# Mutating a nanobody against TP53RK-binding protein

The target was TP53RK-binding protein from Rhabditida, possibly a single domain of it.

Target sequence: MKSGTSRLFELLPDPYDISQRRFFRVCLFIDVKNAPELRQALVDGSVDAALIRPELVLEVFTLLAAANKAVHQAAHNRLSTRTLHSELLYSLSPDRNILEALLTFGIAEESRNLLVGIFDDESGEKMVEVAKKIDGKPVPMTILPQMADYERIKKIYKVKESEYNDETISDAIITRIATKDCI

Starting nanobody, numbered sequentially along the chain: QVQLQESGGGLVQAGGSLRVSCAASGRTSLIWRRAWFRQAPGKEREFLAAMDVILTTEYGDSVRGRFTISRDYAKNSVDLQLDGLRPEDTAVYYCAASRGRDLGLSAEDFDYWGQGTQVTVSS

All structures and effects on binding described here were computed, not measured, and are best read as plausible estimates.

## Step 1: W32F and L55G

Together, W32F and L55G were predicted to stabilize the complex. In CDR1, F32 kept the tryptophan's contact with target F61. In CDR2, glycine gave up the leucine's packing on target P15 and only grazed E10 and L12, while binder I54 gained target N68. Smaller residues may have let the loops settle more closely. This variant became the incumbent, the best design so far.

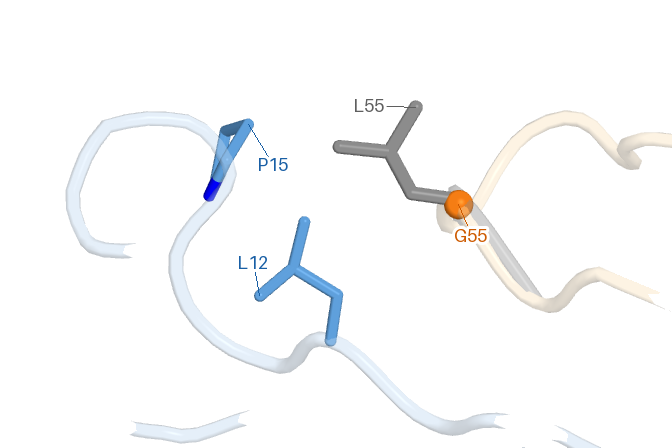
L55G near target L12 and P15, with the old side chain in gray, the new one in orange and target residues in blue. In every panel, a dashed line is a polar contact in that particular model; the description keeps to bonds found in a majority of the models.

## Step 2: I31T, G100S and L103F

The combination of I31T, G100S and L103F was predicted to destabilize the complex severely. No reliable binding pose emerged. Of the replaced residues, only L103 in CDR3 had touched the target steadily, packing on F9 and V60 and hydrogen bonding to R7 through its backbone. The responsible mutation could not be identified.

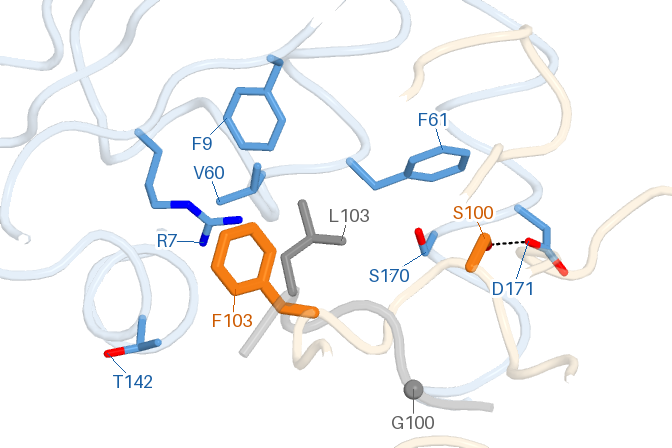
L103F and G100S with target R7, F9, V60 and F61.

## Step 3: E58D, R101Q and L105R

A large destabilization was predicted for E58D, R101Q and L105R, and the nanobody's placement became uncertain. In the incumbent, E58 had formed a salt bridge with target R7, R101 another with target D171, and L105 had packed on R7. Shortening the acid, neutralizing the base and putting a positive charge beside R7 could each have been costly.

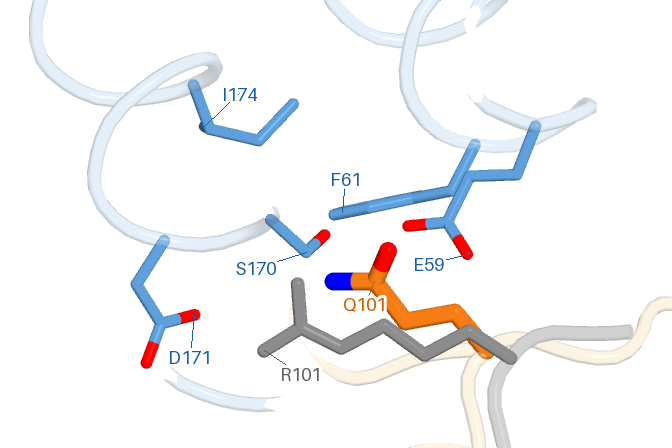
R101Q laid onto the incumbent's pose, near target E59, F61, S170 and D171.

## Step 4: E58K, L103D and A107V

E58K, L103D and A107V were also predicted to be strongly destabilizing, with no dependable pose. Lysine would have faced the like charge of target R7, and aspartate would have brought a charge against hydrophobic target F9 and V60. A107 had made no steady contact.

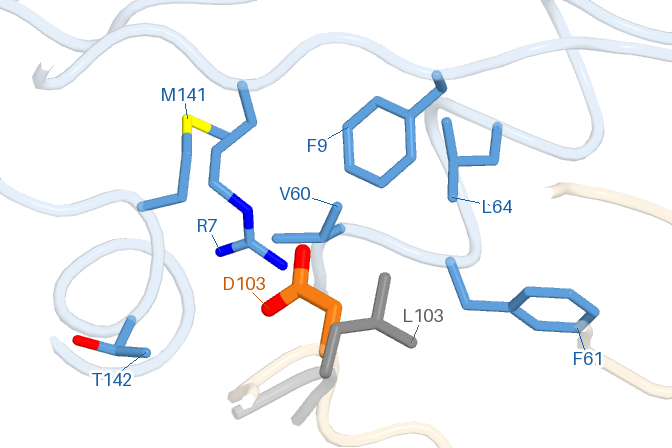
L103D laid onto the incumbent's pose, near target R7, F9, V60 and L64.

## Step 5: F32L, T56V and L105R

With F32L, T56V and L105R, predicted stability fell sharply. L32 lost target F61, whereas V56 kept the threonine's packing on target F9, L11 and L64. R105 still lay against target R7, now presumably with some repulsion. Binder I54 and Y73 lost target N68 and P15, respectively, and a new salt bridge from framework R64 to target E122 evidently did not compensate.

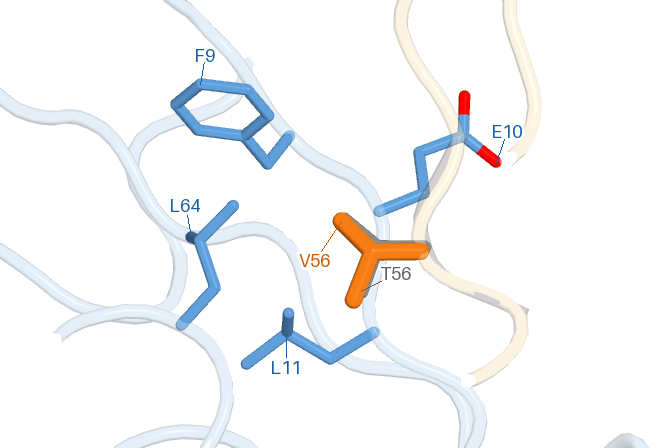
T56V with target F9, E10, L11 and L64.

## Step 6: D52V and E58Q

The pair D52V and E58Q was predicted to destabilize the complex greatly. No convincing binding mode was found. D52 had only brushed target F61 and L64, so the more obvious suspect was glutamine, which resembles glutamate in shape but cannot form its salt bridge with target R7.

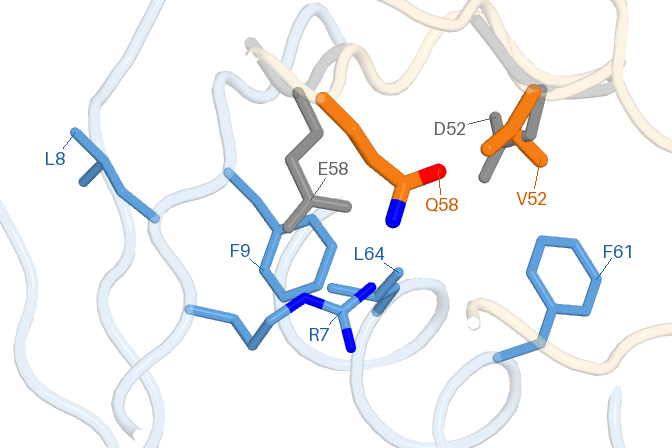
E58Q and D52V laid onto the incumbent's pose, near target R7, F9, F61 and L64.

## Step 7: R34V, G100S and L103F

R34V, G100S and L103F were predicted to stabilize the complex greatly. F103 retained the backbone hydrogen bond to target R7 and the packing on F9 and V60, and it also reached F61 and L64. The larger ring plausibly filled this hydrophobic patch better. Neither V34 nor S100 touched the target steadily, and binder I54 lost target N68.

Step 2 had also contained G100S and L103F, so either I31T had been harmful there or R34V was helpful here, or both. The contacts did not explain the difference. All three mutations passed into the new incumbent.

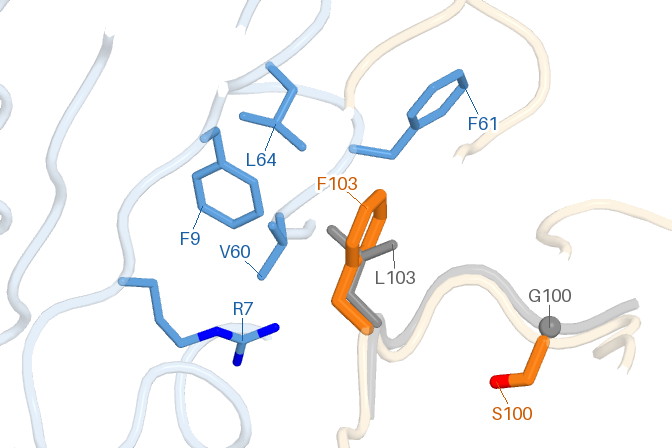
L103F and G100S with target R7, F9, V60, F61 and L64.

## Step 8: T56K and E58D

For T56K with E58D, the prediction was a large destabilization and no trustworthy pose. A long, charged lysine probably fitted poorly where T56 had met target F9, L11 and L64. Aspartate preserved the charge of E58 but may have been too short to reach target R7.

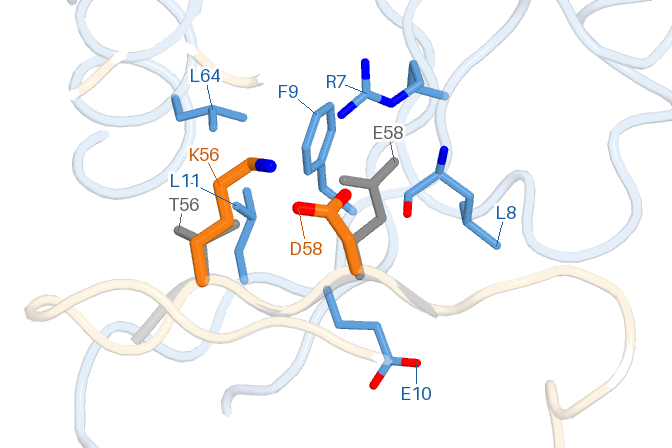
T56K and E58D laid onto the incumbent's pose, near target R7, F9, L11 and L64.

## Step 9: D52L and G55H

D52L and G55H were predicted to destabilize the complex. L52 remained at the fringe of target F61 and L64, while H55 restored packing on target P15. Target L64 exchanged its contact with binder T56 for one with I54, suggesting that CDR2 had shifted.

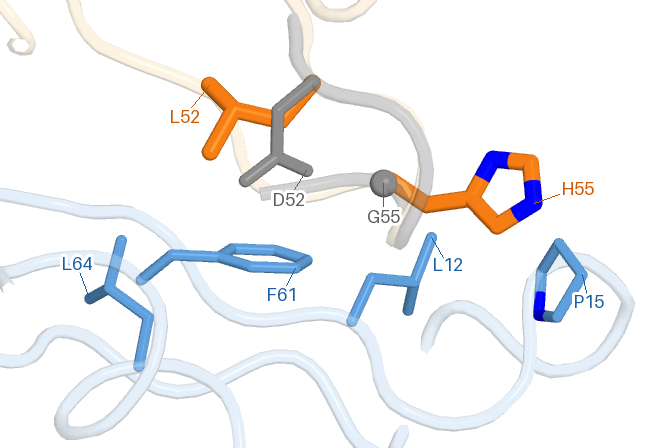
G55H and D52L with target L12, P15, F61 and L64.

## Step 10: G55M and E58Q

Introducing G55M and E58Q was predicted to be highly destabilizing, and left the pose unresolved. Methionine added bulk where glycine had skimmed target E10 and L12, and glutamine again removed the charge that had paired with target R7.

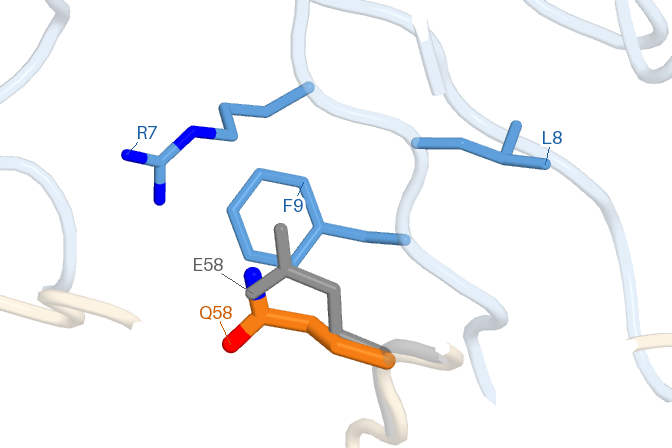
E58Q with target R7, L8 and F9.

## Step 11: D52N, T57S and R101Y

A steep loss of stability was predicted for D52N, T57S and R101Y. The nanobody could not be placed with confidence. D52 had been peripheral, and T57 had bonded to target E10 through its backbone, as serine also could. The likelier cause was tyrosine, which could not replace the salt bridges that R101 now made with both target E59 and D171.

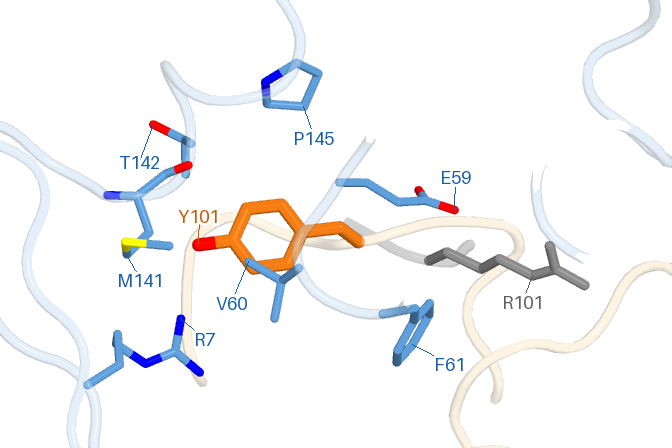
R101Y with target E59, V60, F61 and P145.

## Step 12: F32G and D102R

F32G and D102R were predicted to destabilize the complex substantially. G32 lost target F61, and R102 lost the aspartate's faint contact with target T142. Neighboring R101 gave up its packing on target E59 and its hydrogen bond to S170, hinting at a disturbed CDR3. New contacts from binder D52, I54 and R99 to target F61, A65 and E167, respectively, were apparently not enough.

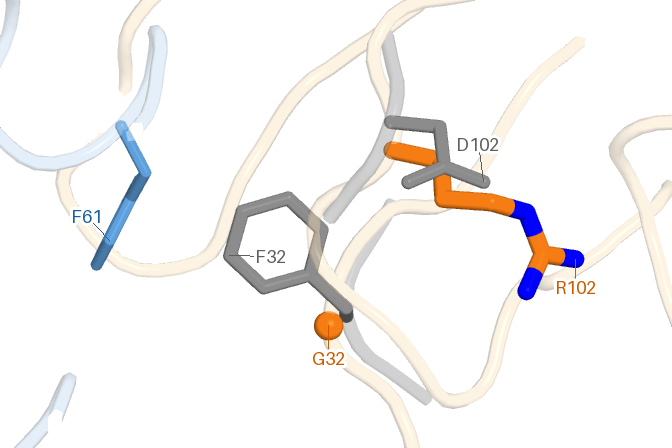
D102R and F32G with target F61.

## Step 13: G55Y, F103L and L105R

The set G55Y, F103L and L105R was predicted to be destabilizing. Y55 packed on target P15, but L103 lost the ring's contacts with target F9 and F61. R105 again put a like charge beside target R7, and binder R101 lost its salt bridge to target E59. As in step 9, reaching P15 brought no net benefit.

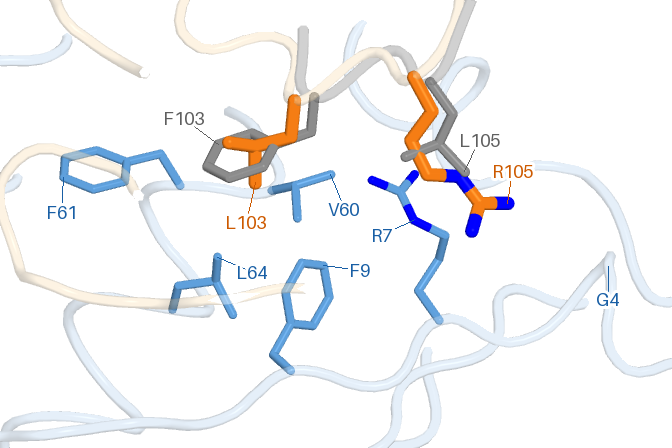
F103L and L105R with target R7, F9, V60, F61 and L64.

## Step 14: F32W and F103D

Combining F32W with F103D was predicted to destabilize the complex severely, and yielded no credible pose. Tryptophan had packed on target F61 in the starting design, so suspicion fell mainly on aspartate. Burying its charge among target F9, V60, F61 and L64 would mean shedding water for little return.

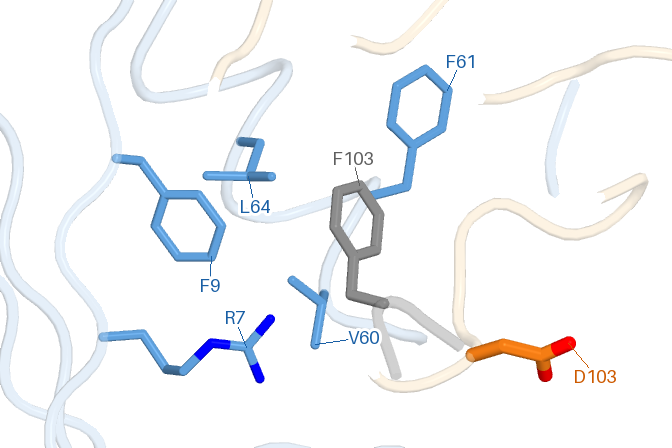
F103D laid onto the incumbent's pose, near target R7, F9, V60, F61 and L64.

## Step 15: F32M, T57K and F103V

Predicted stability dropped steeply with F32M, T57K and F103V. M32 lost target F61, and the small V103 reached neither F61 nor L64. K57 kept the backbone hydrogen bond to target E10 and added packing there. Binder T56 gained a hydrogen bond to target N68, while E58 lost its packing on target R7, Y59 its contact with target E10, and R101 its salt bridge to target E59.

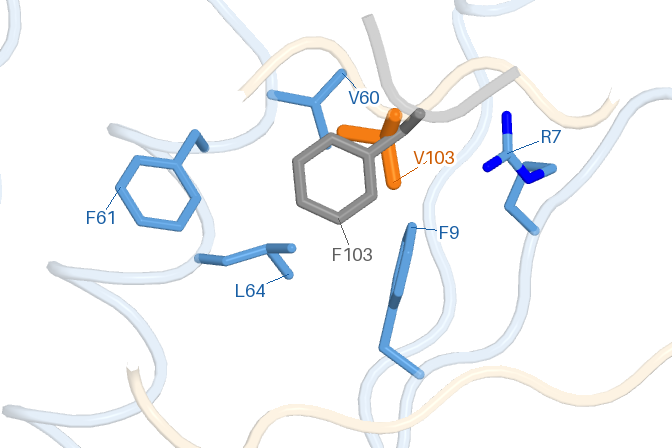
F103V with target R7, F9, V60, F61 and L64.

## Step 16: F32N and T57K

F32N and T57K were predicted to stabilize the complex. N32 made no steady contact, so a ring against target F61 was dispensable at this position. K57 again packed on target E10 and kept the backbone bond, with the same accompanying changes at binder T56, E58, Y59 and R101 as in step 15. In addition, I54 met target A65, and R101 gained a backbone hydrogen bond with target F61.

The contrast with step 15 pointed to keeping F103, or to asparagine rather than methionine at position 32. This variant became the incumbent.

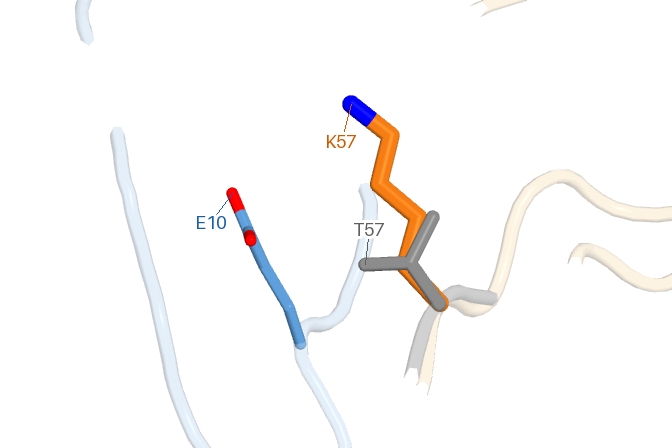
T57K with target E10.

## Step 17: D52S and R101K

D52S and R101K were predicted to leave stability essentially unchanged. K101 reproduced the arginine's contacts, including the hydrogen bond to target S170 and the salt bridge to D171, suggesting that a long, positive side chain sufficed. S52 made no steady contact, and binder I54 and T56 traded contacts around target L64 and N68. The incumbent was retained.

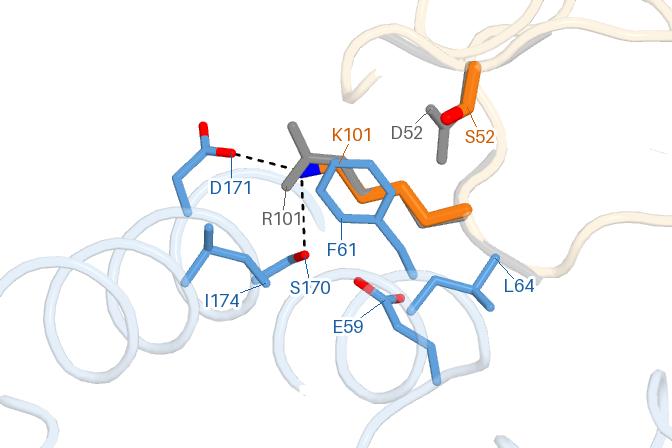
R101K and D52S with target E59, F61, S170 and D171.

## Step 18: N32F and R101L

For N32F and R101L, a large destabilization was predicted, and the pose was again uncertain. F32 had been compatible with earlier incumbents, which implicated leucine. Its side chain could neither pair with target D171 nor hydrogen bond to S170.

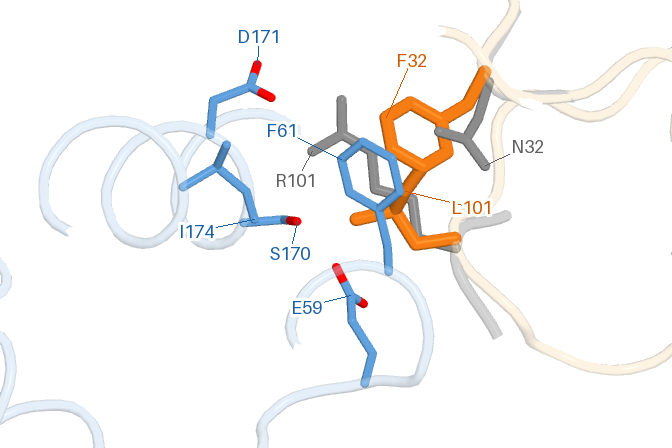
R101L and N32F laid onto the incumbent's pose, near target E59, F61, S170 and D171.

## The final design

The best design came from step 16 and carried W32N, R34V, L55G, T57K, G100S and L103F. It was predicted to form a much more stable complex than the starting nanobody, with a confidently modelled interface.

Final sequence: QVQLQESGGGLVQAGGSLRVSCAASGRTSLINRVAWFRQAPGKEREFLAAMDVIGTKEYGDSVRGRFTISRDYAKNSVDLQLDGLRPEDTAVYYCAASRSRDFGLSAEDFDYWGQGTQVTVSS

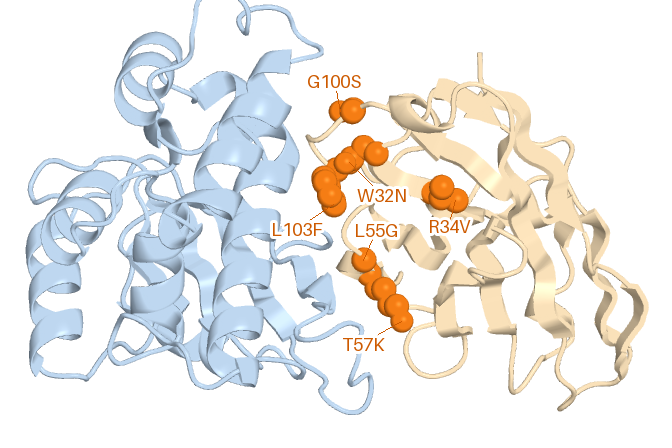
The final complex, with the target in pale blue, the binder in pale orange and side chains that differ from the start as orange spheres.

## What this target wants from a binder

Because mutations always came in groups, preferences at single positions were inferences. The predictions favored a hydrophobic center flanked by complementary charges. At the center, phenylalanine at binder position 103 covered target F9, V60, F61 and L64, supported by binder V53, I54 and T56. On one side, binder E58 paired with target R7, and every variant replacing it lost a reliable pose. On the other, position 101 favored arginine or lysine for target D171 and S170.

Backbone hydrogen bonds from binder positions 57 and 103 to target E10 and R7 anchored the target's strand, with lysine accepted at 57. The predictions also favored glycine at binder position 55 and leucine at 105, while position 32 did not need to touch the target. They disfavored a small or acidic residue at 103, a neutral one at 101, bulk at 55, lysine at 56, and arginine at 105 beside target R7.